Student: The target is a GIY-YIG domain-containing protein from Pseudomonadota. Its site spans helices and strands, mixing hydrophobic and charged side chains.

Target sequence: MWHLYLLECKGGAYYAGITNNLDARFKAHLDGKGAKFTRANPPLKVLVSKQYANRSEASIAEAQLKRLPRSEKLAFFER

Starting antibody Fv, with VH and VL each numbered sequentially: VH: EVTLKESGPALVKPTQTLTLTCTFSGFSLSPNTIWGGWIRQPPGKALEWLANIDLISQKEYNPSLKNRLTISKDTSKNQVVLTMTNMDPVDTATYYCARVFADALSVWGQGTMVTVSS VL: DIQMTQSPSSLSASVGDRVTITCLASEDISGLLAWYQQKPGKAPKLLIYAASHLKSGVPSRFSGSGSGTDYTLTISSLQPEDFATYYCQQYRGIPYTFGGGTKVEIK

Predicted structure:
């Protein structure tokens, strides 16, 4: 089971990623061990997430999400 | 579709602790996907947000009530629980639980009326 | 706390009318605003989130707009089932405060 997730980061920035363990991944972002972006823009919380059957489907969804403008990213998760 | 239902006492005496339970159900409900919030509405008055708990059990509380509120969840029962200490007649309200979506309240329970009186 | 000033507090309109309800935030909320409909004796129902995104299943006569501190809910052609009280809510910062509500009455 894989998650596509969106973090709210300091300064209002969004960070998108995928993981099979959301709790552990969020803690990694908090500890500065998650990504370059979240070291520079520390995460505040998980804003939304969506489940996918496998990594491949989550990766496809991540790519689709990253192409969207900020104003459309939340609507992607409503479905 | 997710549906939510509040349960708890209808009458509470002043100084007692209120415990409310929100049960999530529905065809698309997955285990460990509970993201819930609590809101109250005194009779004839506006809505007041109380607390949220997210997928990874991070919590947010209304600062004016922070010392009186505890939110938790029981993922094995698909439940979110609110505890509010030291109840007072001014806390008389309908209490709603809701599913949180990006901090908005996307699905609401029917509400439960809680009256605080001697 | 971010104060939400909602106006008008009530209004009366006919079926088919265009209805506009406004919310003013005491500080910039960057579009982090929801609109809810509440009918008497019922729970609120989410209409719009992120200021302008219509929730799935909500009729297209409802729309939201605004930015910064000024936000508007519009009903383009009022229907009899739109009799309700409408609330805005900001979720830019805790506490996630609601407006005082606008009661819409059908003539």
């Amino acid at each position: 089971m894989w998650h596509l997730y969106l973090l709210e980061c300091k300064g209002g920035a969004y960070y998108a990623g995928i993981t099979n363990n959301l709790d552990a991944r969020f803690k990694a972002h908090l500890d500065g061990k998650g990504a370059k972006f979240t070291r520079a823009n520390p995460p505040l919380k998980v804003l939304v997430s969506k489940q996918y059957a496998n990594r491949s489907e989550a990766s496809i969804a991540e790519a689709q999400l990253k192409r969207l403008p900020r104003s459309e990213k939340l609507a992607f998760f409503e479905r | 579709e997710v549906t939510l239902k509040e349960s708890g006492p209808a009458l509470v005496k002043p100084t007692q602790t209120l415990t409310l339970t929100c049960t999530f159900s529905g065809f698309s409900l997955s285990p460990n996907t509970i993201w819930g919030g609590w809101i109250r509405q005194p009779p004839g008055k506006a809505l007041e947000w109380l607390a949220n708990i997210d997928l990874i059990s991070q919590k947010e509380y209304n600062p004016s009530l922070k010392n009186r509120l505890t939110i938790s969840k029981d993922t094995s029962k698909n439940q979110v629980v609110l505890t509010m200490t030291n109840m007072d007649p001014v806390d008389t309200a309908t209490y709603y639980c809701a599913r949180v979506f990006a901090d908005a309240l996307s699905v609401w329970g029917q509400g439960t009326m809680v009256t605080v009186s001697s | 706390d971010i104060q939400m000033t909602q106006s008008p507090s009530s209004l009366s309109a006919s079926v088919g009318d265009r209805v506009t309800i406004t919310c003013l935030a005491s500080e910039d909320i960057s579009g982090l605003l929801a609109w809810y409909q509440q009918k008497p004796g019922k729970a609120p129902k989410l209409l719009i989130y992120a200021a302008s995104h219509l929730k799935s299943g909500v009729p297209s006569r409802f729309s939201g707009s605004g930015s910064g501190t000024d936000y508007t809910l519009t009903i383009s052609s009022l229907q009899p089932e739109d009799f309700a009280t409408y609330y805005c809510q900001q979720y830019r910062g805790i506490p996630y405060t609601f407006g005082g509500g606008t009661k819409v009455e059908i003539k």

How are variants compared?

Tutor: Each faces the parent, the best design so far. Structures and binding changes alike are computed predictions, not measurements.

Student: VL Ser56 hydrogen-bonds through its backbone to target Glu78. Would you expect Ser56→Gly to destabilise the complex?

Tutor: No, predicted stability stays about the same, and the parent is kept. Glycine makes the same bond, which needs no side chain.

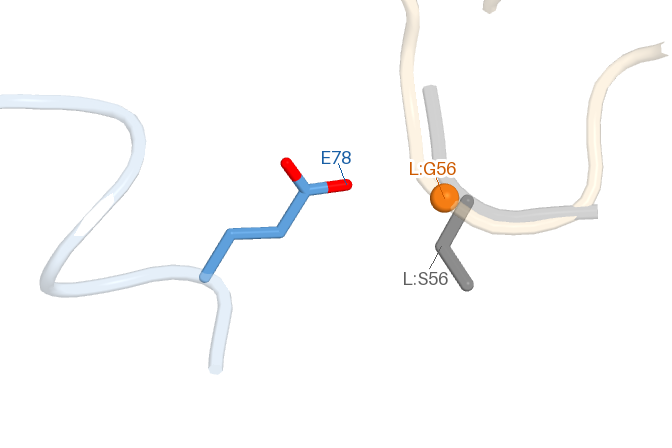
VL Ser56→Gly beside target Glu78, with the old side chain gray, the new residue orange and the target blue. Each close-up shows one of several predicted models, with close polar atoms joined by dashes; some don't hold up in repeat predictions, and the text doesn't count them.

Student: VH Ile56 rests against target Leu22, Asp23 and Phe26. How would binding shift with Ile56→Val?

Tutor: It would likely weaken, so the parent stands. Valine reaches the same residues but, being a carbon smaller, may fit less snugly in this parent.

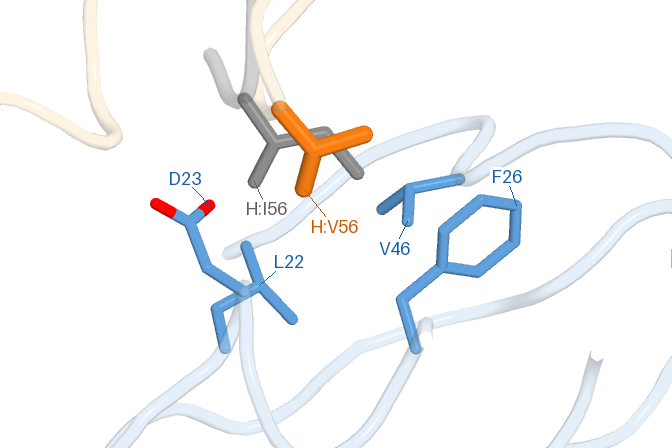
VH Ile56→Val with target Leu22, Asp23, Phe26 and Val46.

Student: VH Trp35 covers target Val46, Leu47 and Val48, VH Gln58 meets target Phe26, and VL His53 hydrogen-bonds to target Ser71's backbone. Tell me if combining Trp35→Tyr, Gln58→Trp and His53→Leu compromises binding.

Tutor: Yes, predicted binding is severely compromised. The variant cannot be placed reliably, and no single mutation can be blamed.

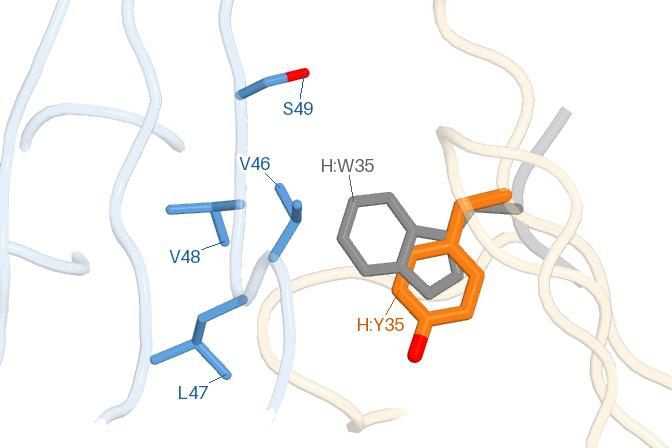
VH Trp35→Tyr with target Val46, Leu47, Val48 and Ser49.

Student: VH Thr33 only grazes target Gln51. Would you expect Thr33→Ser to destabilise the complex?

Tutor: No, stability likely stays about level, so threonine remains. Serine also grazes that glutamine, suggesting the methyl matters little, while VH Leu55 gains contact with target Leu22.

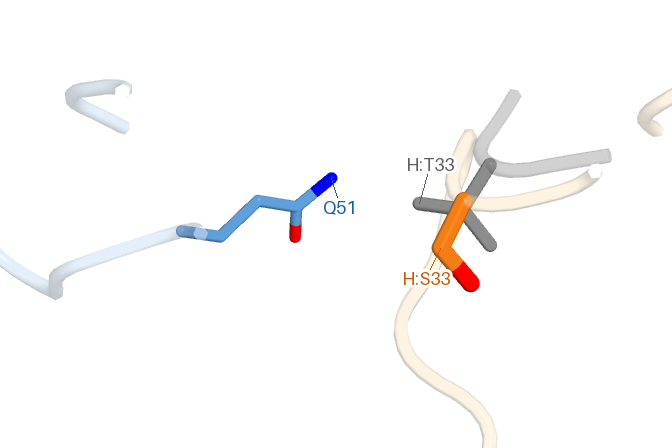
VH Thr33→Ser beside target Gln51.

Student: VL framework residue Tyr49 lies against target Glu78 and hydrogen-bonds to it, while VL Lys55 hardly reaches it. How would binding shift with Tyr49→Lys and Lys55→His?

Tutor: It would likely weaken sharply, and no dependable pose emerges. Losing tyrosine's ring and hydroxyl is a plausible cause, though this round doesn't separate the mutations.

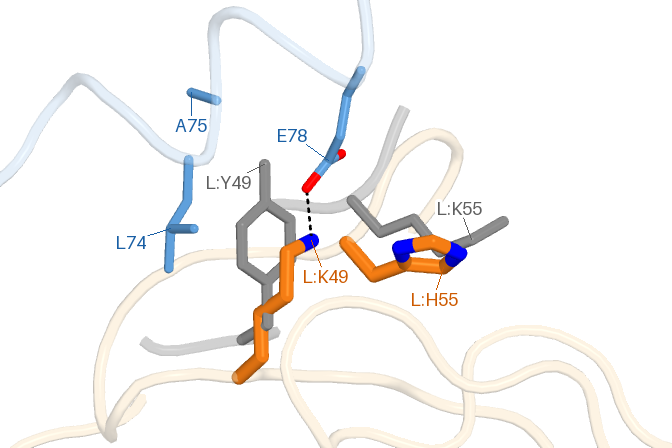
VL Tyr49→Lys and Lys55→His with target Leu74, Ala75 and Glu78.

Student: VH Gln58 touches target Phe26, and VL Lys55 skims target Glu78. Tell me if Gln58→Ala with Lys55→Arg compromises binding.

Tutor: Yes, modelled binding weakens. Alanine may leave the target's ring less covered, but the pose is uncertain and either mutation could be responsible.

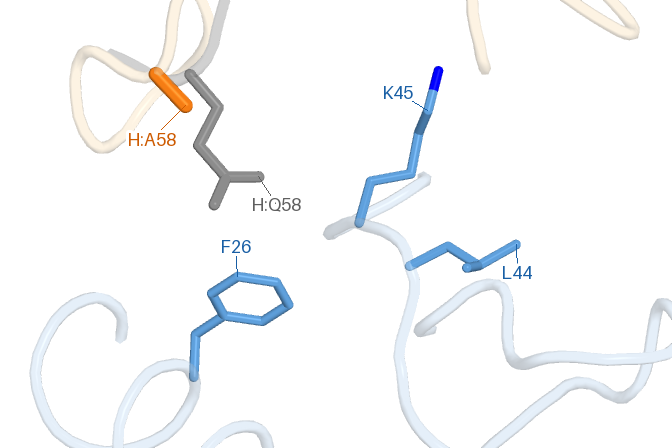
VH Gln58→Ala with target Phe26, Leu44 and Lys45.

Student: VH Ile56 contacts target Leu22, Asp23 and Phe26; VH Phe101 nestles against target Val48, Phe77 and Glu78; VL Tyr96 hydrogen-bonds to target Lys45. Would Ile56→Leu, Phe101→Arg and Tyr96→Asp together destabilise the complex?

Tutor: Yes, it is likely much less stable, so the starting design remains the parent. There is no trustworthy pose, though putting charge against a largely hydrophobic patch may contribute.

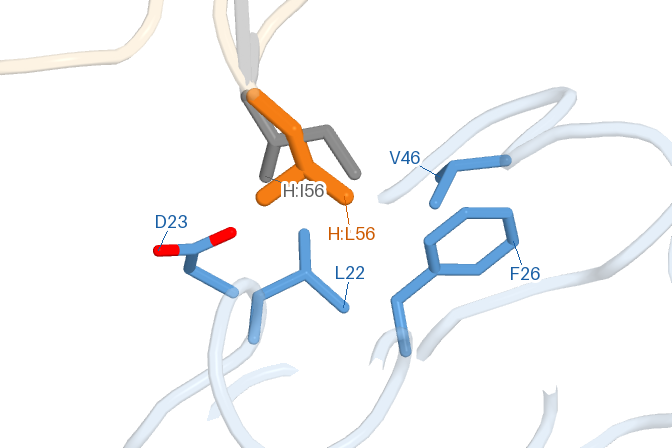
VH Ile56→Leu, overlaid on the parent's pose, with target Leu22, Asp23, Phe26 and Val46.

Student: VL Leu32 has no consistent target contact. How would binding shift with Leu32→Lys?

Tutor: It would probably strengthen, and this becomes the parent. Lysine forms a salt bridge with target Glu8, and VH Thr33 settles against target Gln51. The positive charge may also ease repulsion between that glutamate and nearby VH Asp103.

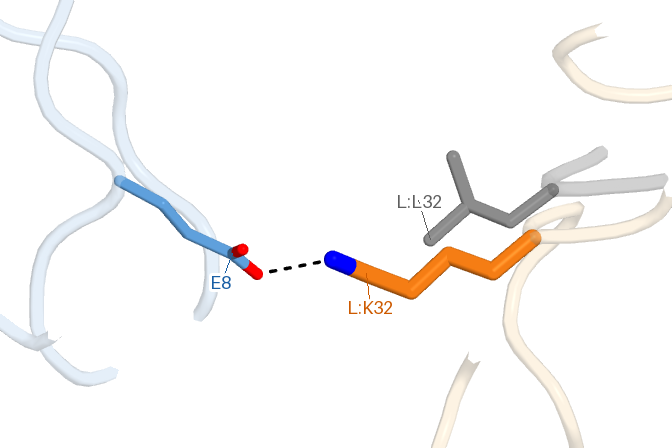
VL Leu32→Lys beside target Glu8.

Student: VH Ile56 still meets target Leu22, Asp23 and Phe26, and VL Tyr96 hydrogen-bonds to target Lys45. Tell me if Ile56→Val with Tyr96→Arg compromises binding.

Tutor: It doesn't; predicted binding strengthens, and both carry forward. Valine keeps those contacts, while arginine sits near the like-charged target Lys45, which loses its salt bridge to VH Glu60 but gains packing from VH Asp103. VH Leu55 replaces VH Trp35 against target Val46, and VH Ala102 forms a backbone-to-backbone hydrogen bond with target Leu47.

Since valine alone did worse in the earlier parent, the gain may come from this wider rearrangement. Arginine's own contacts don't explain it.

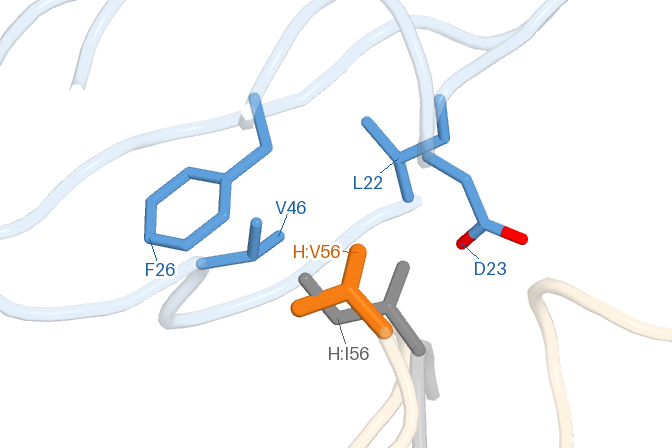
VH Ile56→Val amid target Leu22, Asp23, Phe26 and Val46.

Student: VL His53 hydrogen-bonds to target Ser71's backbone. Would you expect His53→Ile to destabilise the complex?

Tutor: No, the complex is likely stabilised, and isoleucine joins the parent. It leans on target Leu74, although VH Ala102 loses its packing against target Leu47. Hydrophobic contact with this helix seems worth more than the old hydrogen bond.

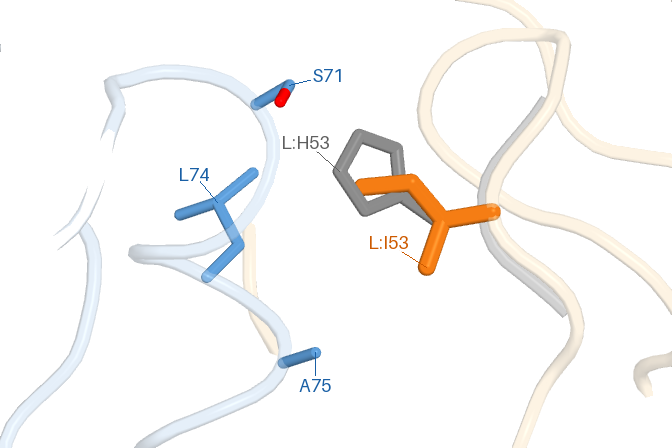
VL His53→Ile with target Ser71, Leu74 and Ala75.

Student: In VH, Leu55 touches target Val46 and Val48; Val56 touches target Leu22, Asp23 and Phe26; Phe101 touches target Val48, Phe77 and Glu78. How would binding shift with Leu55→Ser, Val56→Lys and Phe101→Lys?

Tutor: It would likely weaken greatly, with no reliable placement. Making all these side chains polar or charged probably strips away hydrophobic packing, though their separate effects are unknown.

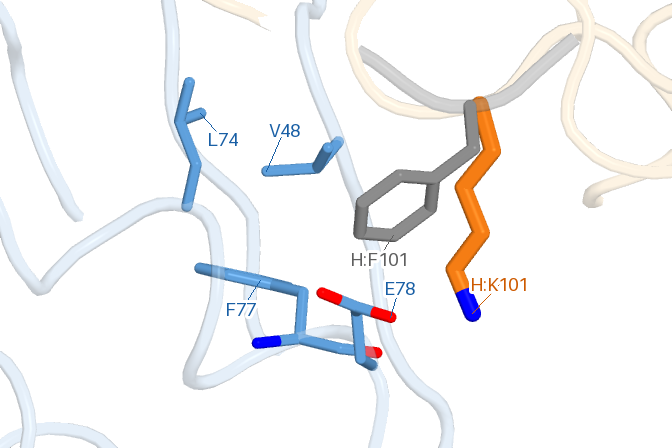
VH Phe101→Lys, overlaid on the parent's pose, with target Val48, Leu74, Phe77 and Glu78.

Student: Tell me if VH Phe101→Arg alone, replacing the ring against target Val48, Phe77 and Glu78, compromises binding.

Tutor: Yes, predicted binding falls steeply. Arginine hydrogen-bonds to target Phe77's backbone and forms a salt bridge with target Glu78, while VH Thr33 loses its packing against target Gln51. The new polar bonds apparently cannot replace the ring's hydrophobic fit.

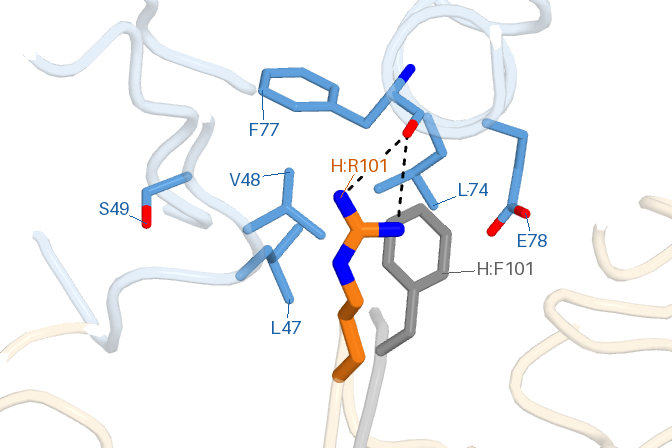
VH Phe101→Arg with target Val48, Leu74, Phe77 and Glu78.

Student: Would you expect VH Phe101→Glu, at that same patch, to destabilise the complex?

Tutor: Yes, it is likely greatly destabilised, so phenylalanine stays. Glutamate merely brushes target Leu47, and other contacts shuffle, with VH Ser30 and Thr33 both releasing target Gln51. With either charge faring badly, this patch seems to need a hydrophobic partner.

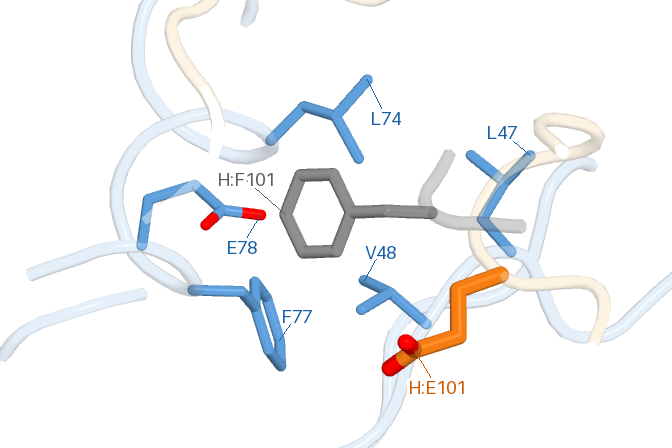
VH Phe101→Glu with target Leu47, Val48, Phe77 and Glu78.

Student: In VH, Ser30 hydrogen-bonds to target Gln51, Asn32 skims target Leu22 and Asp23, and Trp35 rests on target Leu47. How would binding shift with Ser30→Asn, Asn32→Gly and Trp35→Ala?

Tutor: It would probably strengthen, making this the parent. Asparagine lies against target Gln51, while the glycine and alanine make no lasting contact. VH Val56 trades target Asp23 for Val46. A less bulky loop may let neighbours settle better, but no mutation earns individual credit.

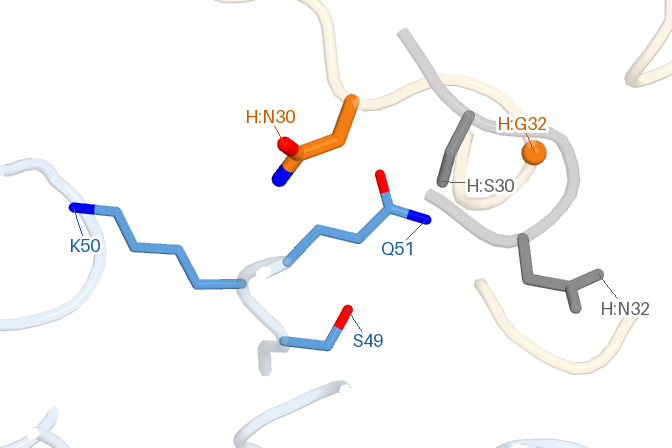
VH Ser30→Asn and Asn32→Gly with target Ser49, Lys50 and Gln51, the earlier binder overlaid on the variant's pose.

Student: VL Ser56 touches target Glu78 and hydrogen-bonds to it through the binder's backbone. Tell me if Ser56→Tyr compromises binding.

Tutor: No, predicted binding is about unchanged, and the parent stays. Tyrosine loses the packing but keeps the backbone bond, as glycine does, so the side chain seems secondary.

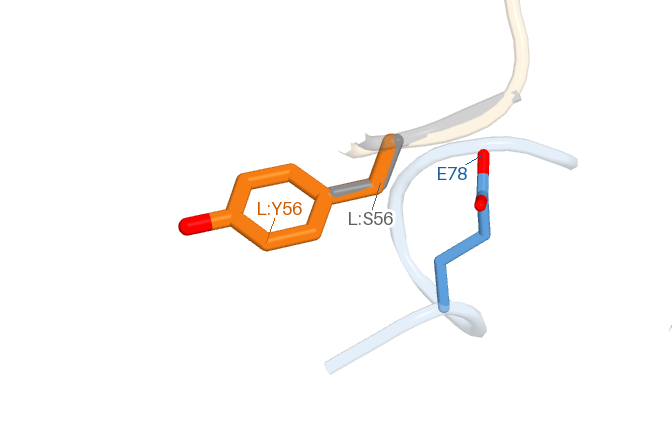
VL Ser56→Tyr beside target Glu78.

Student: Which design ranks highest overall?

Tutor: The one carrying VH Asn30, Gly32, Ala35 and Val56 with VL Lys32, Ile53 and Arg96. Its predicted binding is far better than the starting design's, and its interface is confidently modelled.

Its sequence: VH: EVTLKESGPALVKPTQTLTLTCTFSGFSLNPGTIAGGWIRQPPGKALEWLANIDLVSQKEYNPSLKNRLTISKDTSKNQVVLTMTNMDPVDTATYYCARVFADALSVWGQGTMVTVSS VL: DIQMTQSPSSLSASVGDRVTITCLASEDISGKLAWYQQKPGKAPKLLIYAASILKSGVPSRFSGSGSGTDYTLTISSLQPEDFATYYCQQYRGIPRTFGGGTKVEIK

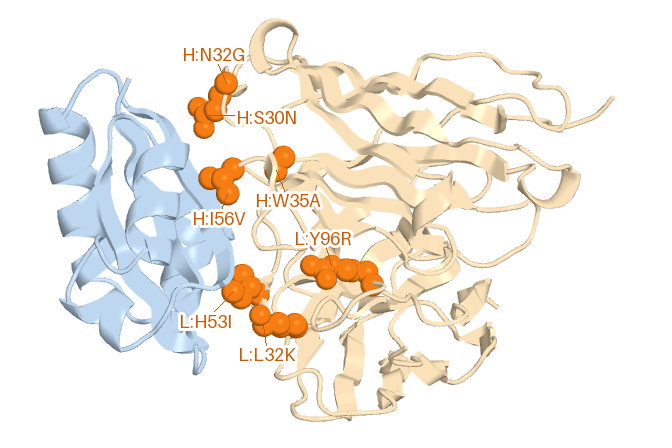
The final complex, with the target pale blue, the binder pale orange and side chains differing from the start as orange spheres.

Student: What does this target want from a binder?

Tutor: The predictions favor hydrophobic packing, most clearly VH Phe101's ring against target Val48 and Phe77. Aliphatic side chains suit VL 53 against target Leu74, and VH 55 and 56 across target Leu22, Phe26, Val46 and Val48.

Around these, they favor polar partners: VL Lys32 for target Glu8, with VH Asp103 retained for target Lys45 and VL Tyr49 for target Glu78. VH Ala102 and VL Ser56 supply backbone hydrogen bonds, the latter position tolerating very different side chains. Small residues at VH 32 and 35, and arginine at VL 96, are supported only in their combinations.

Above all, they argue against a charge at VH 101, even one that offers a salt bridge.